# Designing a minibinder against a DUF3617 family protein

The target is a DUF3617 family protein from Steroidobacteraceae.

Target sequence: MQSMWRICLLLALGTSMTDAPLRYDLTAETSMPHLEENLRYTIERSQRCLGRDDLASAFPVLHHPSLAGCQLREQSHDENTFSYQLVCHRASGTTGQATWHVEEHLIRGTLDVKLGGKNMTFSQRVTGRAMGQCSSMGEGPV

Starting binder sequence: MTDKEFFIELFYEHEELFLKAIRKAVARGEDFIDKAGGEPGTEEQARKKFAKELKRFLKIMDA

A model of the two together, with the target as the first chain:
Amino acid sequence: MQSMWRICLLLALGTSMTDAPLRYDLTAETSMPHLEENLRYTIERSQRCLGRDDLASAFPVLHHPSLAGCQLREQSHDENTFSYQLVCHRASGTTGQATWHVEEHLIRGTLDVKLGGKNMTFSQRVTGRAMGQCSSMGEGPV
Amino acid sequence: MTDKEFFIELFYEHEELFLKAIRKAVARGEDFIDKAGGEPGTEEQARKKFAKELKRFLKIMDA
């Protein structure tokens, strides 16, 4: 009599690609649509080395102290699109979602946040253009 | 209330970034041009506009 077997069909085939990190030139636009049009947008440029595991933290606004206790949790992905839910334990009722679209030398991210029940929102759009390899990350795996 | 405090912190972050962009433009000898194509502003004018906007938002959140 065969010992019973529980089956976990969801096996290990959803392995993310392990791409070498690339250095990106990032342009981040933050929008507060409820502000007067002339004050509505801020734009920042930066450079970062990003691999796929870094995308959840790649929106600059997530690192500001006012969003302490918020982080993106991956919900799903396909070959080119990664989807996330914003989880905040500090601010009751705050929700959000983000996506990253990843192409060969271009990444585009959007983050949309709704504050509590007041229907107040903000968003951030990030565009990254690959500039080359990240030498400081290259060996990683020892 | 908690949402109000969270919004106020976010508002000041946004203002700080906006004013920083003005200071960078001044340091380069350039005019500041926002994304909407509005008139270049001084840091002082921007602070006054942000103060007016904050007052408006507080009324909305308290309603």
């Amino acid at each position: 009599m065969q010992s019973m077997w529980r089956i976990c069909l969801l096996l290990a085939l959803g392995t993310s690609m392990t791409d070498a990190p690339l250095r990106y030139d990032l342009t981040a636009e933050t929008s507060m649509p409820h502000l007067e049009e002339n004050l509505r947008y801020t734009i920042e440029r930066s450079q970062r080395c990003l691999g796929r595991d870094d995308l959840a933290s790649a929106f600059p606004v997530l690192h500001h102290p006012s969003l302490a206790g918020c982080q993106l949790r991956e919900q799903s992905h396909d070959e080119n699109t990664f989807s996330y839910q914003l989880v905040c334990h500090r601010a009751s009722g705050t929700t959000g979602q983000a996506t990253w679209h990843v192409e060969e030398h271009l990444i585009r991210g959007t983050l949309d946040v709704k504050l509590g029940g007041k229907n107040m929102t903000f968003s951030q759009r990030v565009t990254g253009r690959a500039m080359g390899q990240c030498s400081s990350m290259g060996e990683g795996p020892v | 209330m908690t949402d109000k405090e969270f919004f106020i912190e976010l508002f000041y972050e946004h203002e700080e970034l906006f004013l920083k962009a003005i200071r960078k433009a001044v340091a380069r000898g350039e005019d500041f041009i926002d994304k909407a194509g509005g008139e270049p502003g001084t840091e002082e004018q921007a602070r006054k506009k942000f103060a007016k906007e904050l007052k408006r938002f507080l009324k909305i959140m308290d309603a």

Every structure and outcome below comes from a computed prediction, not from a measurement.

## Round 1

Problem: The reference, meaning the best design so far, is at first the starting binder. Sort H14L+E53I into one of three predicted bins: stronger binder, weaker binder, or no change.

Solution: A far weaker binder is predicted, and both edits are dropped. Binder His14 lies against target Met32, Tyr41 and Thr42 and hydrogen-bonds to the backbone of Leu39 and Arg40. Binder Glu53, in helix 2, bonds to the backbone of target Glu36. Neither replacement can make such bonds, a plausible cause, but the variant cannot be placed reliably and neither edit can be blamed individually.

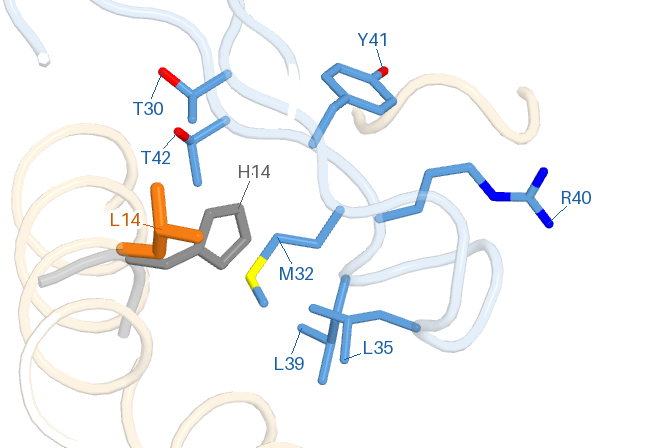
H14L, with the old side chain gray, the new one orange, and target residues including Met32, Leu39 and Arg40 blue. Throughout, dashed lines are the polar contacts of just the one model drawn; the text counts only contacts that most of the models share.

## Round 2

Problem: Good or bad for predicted binding: D34P?

Solution: Good, by a large margin, and D34P enters the reference. This binder loop position rests on target Asn38 both before and after. Elsewhere, binder Met1 gains a backbone hydrogen bond with target Arg90, and binder Leu10 reaches target Leu115. Proline restricts backbone rotation, so it may hold the loop in a shape that suits the target.

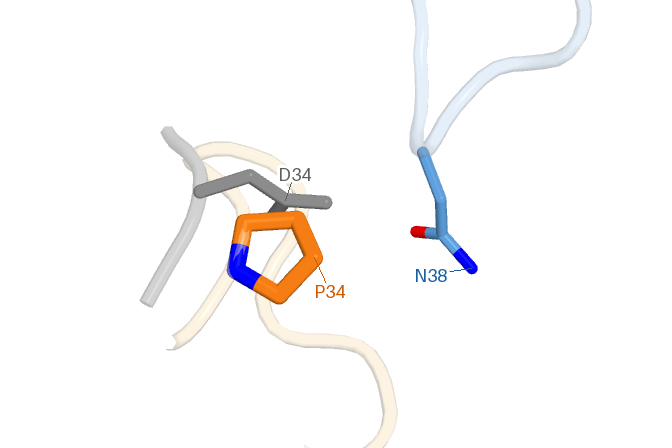
D34P beside target Asn38.

## Round 3

Problem: Is P34S expected to be affinity-enhancing or affinity-reducing?

Solution: Expected to be reducing, so binder Pro34 stays. Serine keeps the contact with target Asn38 and adds a hydrogen bond to it. However, binder Met1 loses its bond to target Arg90, and binder Phe6 leaves target Ala91 and Thr94. A constrained loop seems to be worth more here than the added bond.

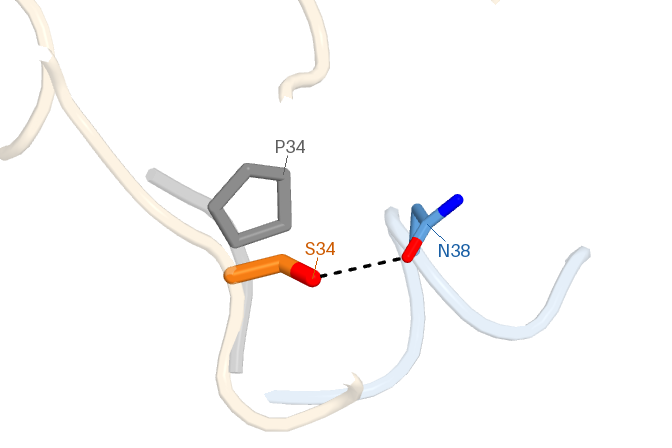
P34S beside target Asn38.

## Round 4

Problem: Rate E13Y as positive, negative, or null for predicted affinity.

Solution: Null, most likely, and the reference stands. In helix 1, binder Glu13 touches only target His64. Tyrosine also reaches target Thr30, Val61 and Phe122, and hydrogen-bonds to Gln124 and the Val61 backbone. Meanwhile, binder Phe6, Leu10 and His14 each give up some packing, which may offset the gain.

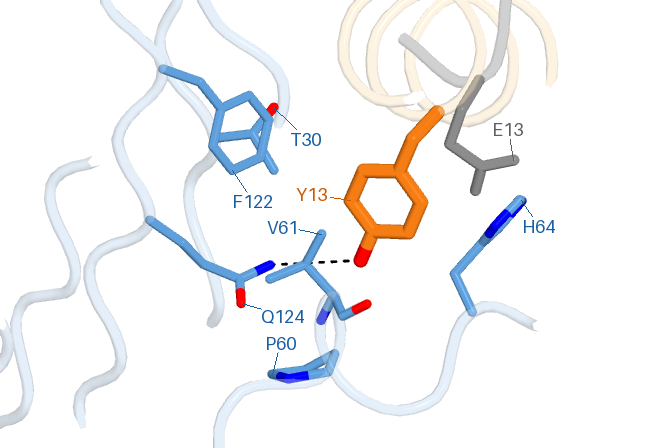
E13Y with target Thr30, Val61, His64, Phe122 and Gln124.

## Round 5

Problem: Would R56K be predicted to leave the binder holding the target any differently from the reference?

Solution: No, essentially no differently, so the edit is not kept. Binder Arg56, in helix 2, hydrogen-bonds to the backbone of target His34. The shorter lysine keeps the positive charge but only grazes that residue, suggesting that the bond contributes little.

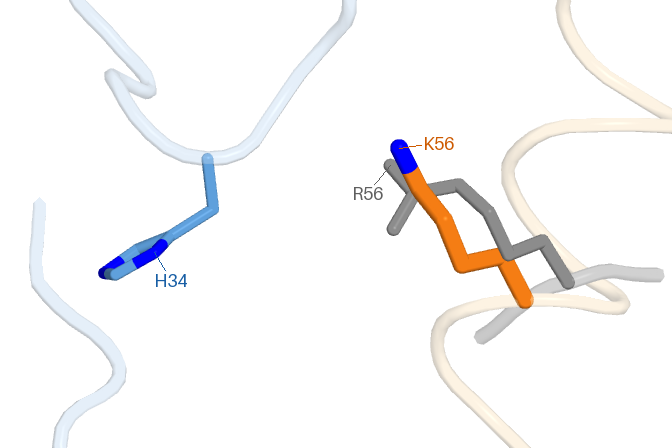
R56K near target His34.

## Round 6

Problem: Sort F7R+L10K by its prediction: stronger binder, weaker binder, or no change.

Solution: A far weaker binder is predicted, and the pair is discarded. In helix 1, binder Phe7 sits on target Met120, and binder Leu10 on target Ser66, Leu115 and Phe122. Neither replacement keeps a lasting contact, and the binder shifts position. This largely hydrophobic surface probably cannot repay the cost of stripping water from charged groups, though each edit's share is unknown.

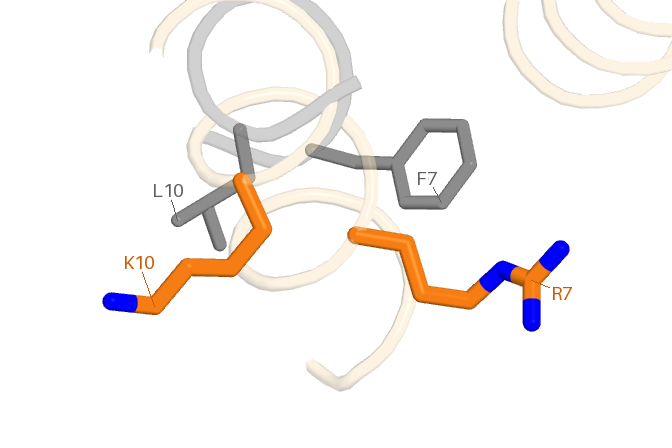
F7R+L10K, with the old binder overlaid on the new pose and no target residue near enough to draw.

## Round 7

Problem: Good or bad for modelled binding: F6I?

Solution: Good, and F6I joins D34P in the reference. Binder Phe6, in helix 1, touches target Ser66, Leu67, Ala91, Thr94 and Leu115, while isoleucine keeps only Ser66 and Leu115. Nearby, binder Asp3 gains a hydrogen bond to target Thr94 and contact with Leu115. A smaller hydrophobic side chain may let this end of the helix settle better.

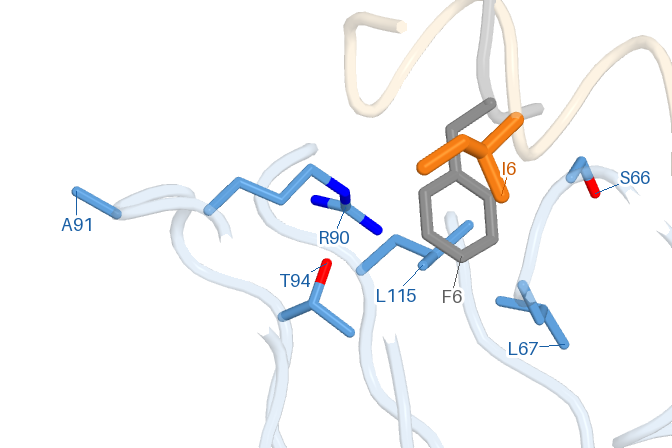
F6I with target Ser66, Leu67, Ala91, Thr94 and Leu115.

## Round 8

Problem: With binder Ile6 now in place, is E13Y expected to be affinity-enhancing or affinity-reducing?

Solution: Expected to be neither, so the reference holds. The edit removes a negative charge near target Glu44, and the ring again lies among target Thr30, Val61, His64 and Phe122. Binder Asp3 shifts from target Gly116 toward Ala91, and binder Ile6 leaves target Ser66. Gains and losses along the helix may cancel.

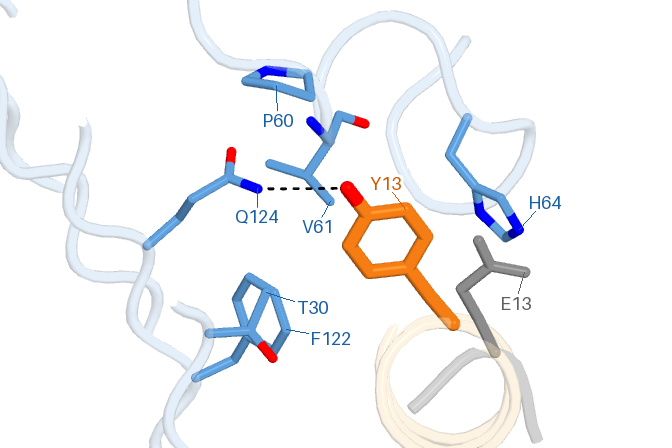
E13Y amid target Thr30, Pro60, Val61, His64, Phe122 and Gln124.

## Round 9

Problem: Rate R56M as positive, negative, or null for computed affinity.

Solution: Null, most likely, and binder Arg56 remains. Methionine loses the hydrogen bond to the backbone of target His34 and finds no consistent partner. Binder Phe57 moves from target His34 and Leu35 to Met120. As with lysine, the arginine's bond appears dispensable.

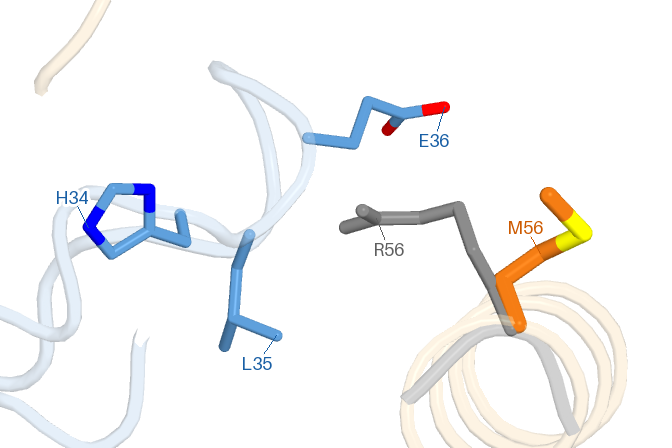
R56M with target His34, Leu35 and Glu36.

## Round 10

Problem: Would D3M+I6V be expected to bind any differently from the reference?

Solution: No, essentially no differently, and neither edit is carried forward. Binder Asp3 hydrogen-bonds to target Thr94 and the backbone of Gly93 and Gly116, whereas methionine simply rests against Gly93, Leu115 and Gly116. Binder Val6 keeps isoleucine's contacts with target Ser66 and Leu115. Packing may be able to stand in for polar bonds at this end of helix 1.

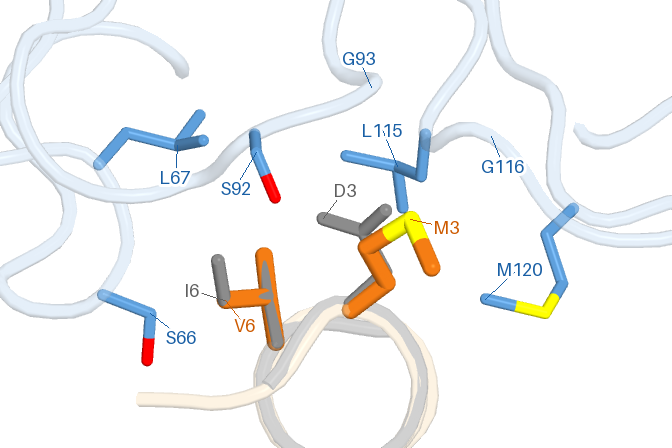
D3M+I6V with target Ser66, Gly93, Leu115 and Gly116.

## Round 11

Problem: Which predicted bin fits H14Y: stronger binder, weaker binder, or no change?

Solution: A far weaker binder is predicted, so binder His14 stays in helix 1. Tyrosine still touches target Met32 and Thr42, keeps the hydrogen bonds to the backbone of Leu39 and Arg40, and adds a bond to that of Tyr41. These local contacts do not explain the drop. The larger ring may displace the helix, since binder Asp3 and Ile6 lose contacts farther along it.

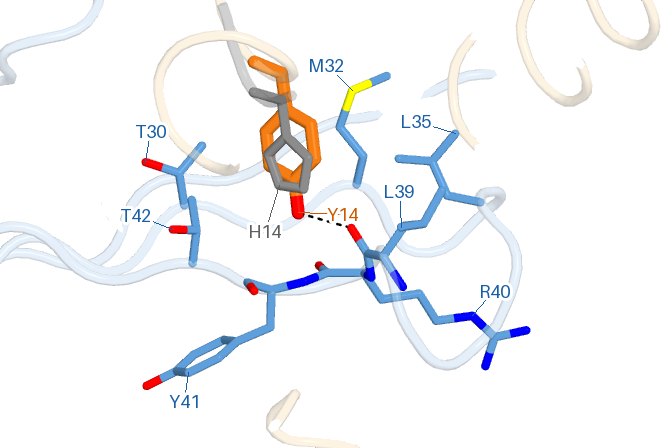
H14Y with target Met32, Leu39, Arg40, Tyr41 and Thr42.

## Round 12

Problem: Good or bad for predicted binding: E9L?

Solution: Neither good nor bad, and the reference is unchanged. Binder Glu9, in helix 1, only brushes target His64 and Ser66, while leucine settles against Ser66. A small polar partner probably offers leucine little hydrophobic surface to bury.

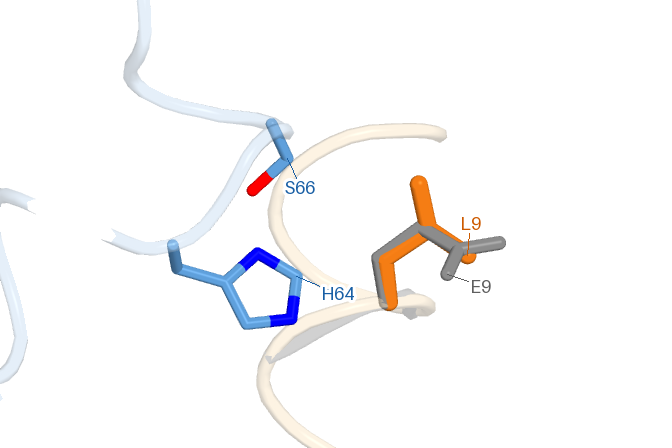
E9L near target His64 and Ser66.

## Round 13

Problem: Is F7W expected to enhance or reduce affinity?

Solution: It is expected to do neither, so binder Phe7 is retained. Both rings lie against target Met32, Leu115 and Met120. This hydrophobic patch seems to have room for a larger aromatic group without rewarding it.

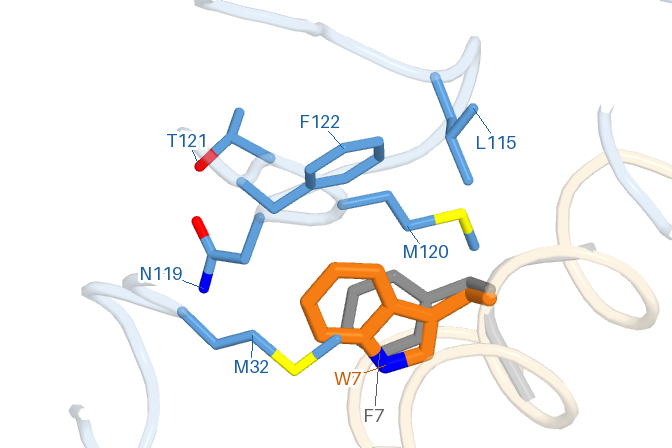
F7W with target Met32, Leu115, Met120 and Phe122.

## Round 14

Problem: Rate E13Y+F57L as positive, negative, or null for modelled affinity.

Solution: Null, most likely, and the pair is set aside. Binder Tyr13 again reaches beyond target His64 to Thr30, Val61 and Phe122, and bonds to Gln124. In helix 2, binder Phe57 touches target His34, Leu35 and Asn119, whereas leucine touches Met120. Since E13Y alone makes no clear difference, the ring at binder position 57 appears replaceable.

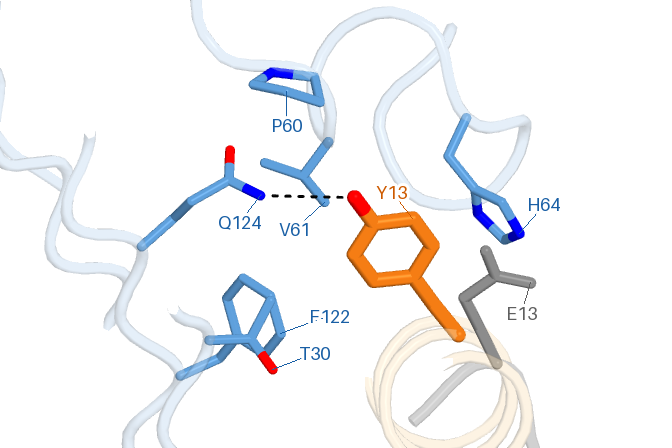
The E13Y edit with target Thr30, Val61, His64, Phe122 and Gln124.

## Round 15

Problem: Would I6V alone change predicted binding relative to the reference?

Solution: No, essentially not, and binder Ile6 stays. Valine preserves the contacts with target Ser66 and Leu115 and adds Leu67. Both side chains are compact, branched and hydrophobic, which probably explains why they serve equally well.

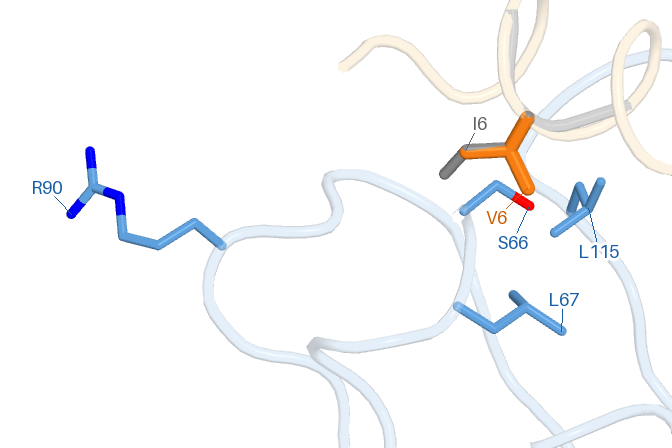
I6V with target Ser66, Leu67, Arg90 and Leu115.

## Round 16

Problem: Sort E13Y+K35P into a predicted bin: stronger binder, weaker binder, or no change.

Solution: A stronger binder is predicted, and both edits enter the reference. In the loop, binder Lys35 touches target Tyr41 and forms a salt bridge with Glu29. Proline gives up the bridge and lies along target Tyr41, Thr42 and Ile43. Binder Tyr13 repeats its contacts from round 8, where it makes no clear difference to this same reference. That points to K35P, perhaps through a stiffer loop fitting the target strand, although it may need the tyrosine's help.

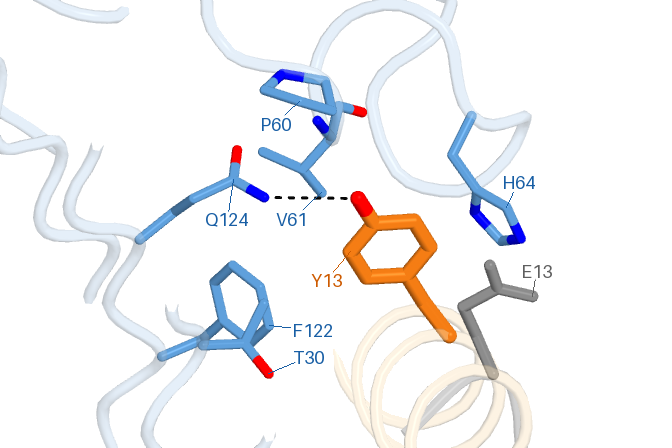
E13Y among target Thr30, Val61, His64, Phe122 and Gln124.

## Round 17

Problem: Good or bad for computed binding: P35D?

Solution: Bad, so binder Pro35 stays. Aspartate leaves target Thr42 and Ile43 and hardly reaches Tyr41. Farther along the loop, binder Glu39 loses its backbone hydrogen bond to target Asn38, and binder Pro40 leaves target Leu39. Proline probably supplies both a nonpolar surface and a loop shape that positions its neighbours.

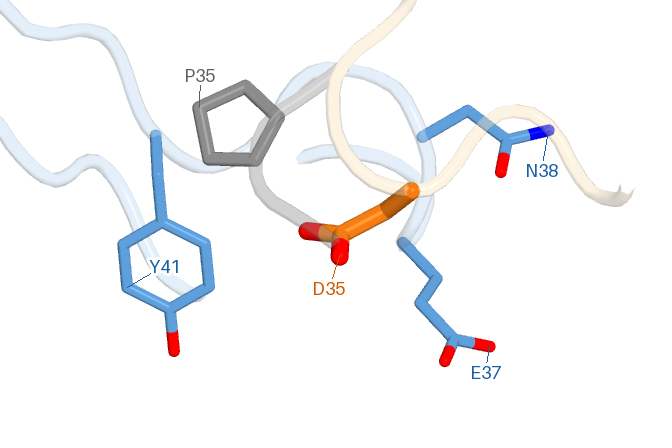
P35D with target Glu37, Asn38 and Tyr41, the old binder overlaid on the new pose.

## Round 18

Problem: Is M61W expected to be affinity-enhancing or affinity-reducing?

Solution: Expected to be neither, and the edit is not kept. Binder Met61, at the end of helix 2, touches target Leu115. Tryptophan also covers target Gly116, Lys118 and Met120. The contacts do not explain why this wider coverage earns nothing.

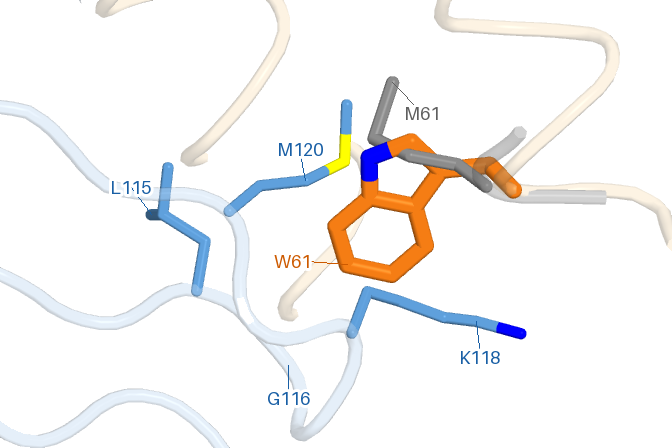
M61W with target Leu115, Gly116, Lys118 and Met120.

## What this target wants from a binder

The best design is the reference from round 16, carrying F6I+E13Y+D34P+K35P. It is predicted to bind far better than the start, and its interface is modelled with confidence.

Final binder sequence: MTDKEIFIELFYYHEELFLKAIRKAVARGEDFIPPAGGEPGTEEQARKKFAKELKRFLKIMDA

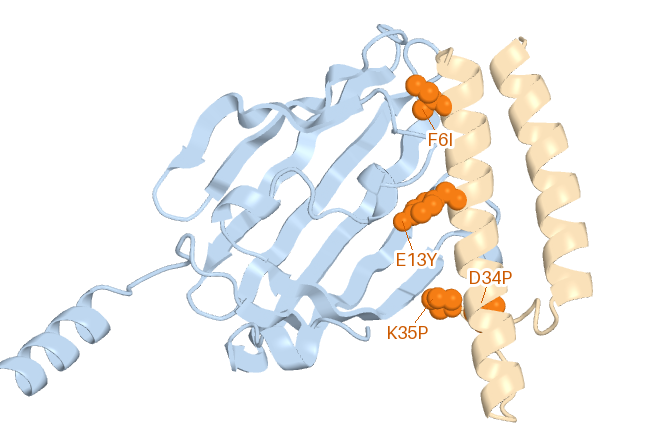
The final complex, with the target pale blue, the binder pale orange, and side chains that differ from the start as orange spheres.

The predictions favor a hydrophobic face on helix 1. Binder position 7 suits an aromatic ring against target Leu115 and Met120, beside binder Leu10 against target Leu67 and Phe122. At binder position 6, isoleucine or valine is preferred to phenylalanine. Binder His14 is worth preserving, as it combines packing around target Met32 and Tyr41 with hydrogen bonds to Thr30 and the Leu39 backbone. Binder Tyr13 fits beside target Val61 and His64, but shows no predicted benefit alone.

In the binder loop, the predictions favor proline at position 34 and, with Tyr13 present, at position 35, where it meets the target strand from Tyr41 to Ile43. Binder positions 3, 9, 56, 57 and 61 tolerate the replacements tried. Binder Phe11 covers target Met32 and Leu35, and binder Phe18 and Phe50 cover target Leu39, but their importance is untested.

The predictions argue against charging binder positions 7 and 10 together, enlarging His14 to tyrosine, making positions 14 and 53 aliphatic together, or putting serine at 34 or aspartate at 34 or 35. Added contacts alone are a poor guide here: side-chain fit and loop shape appear to matter more.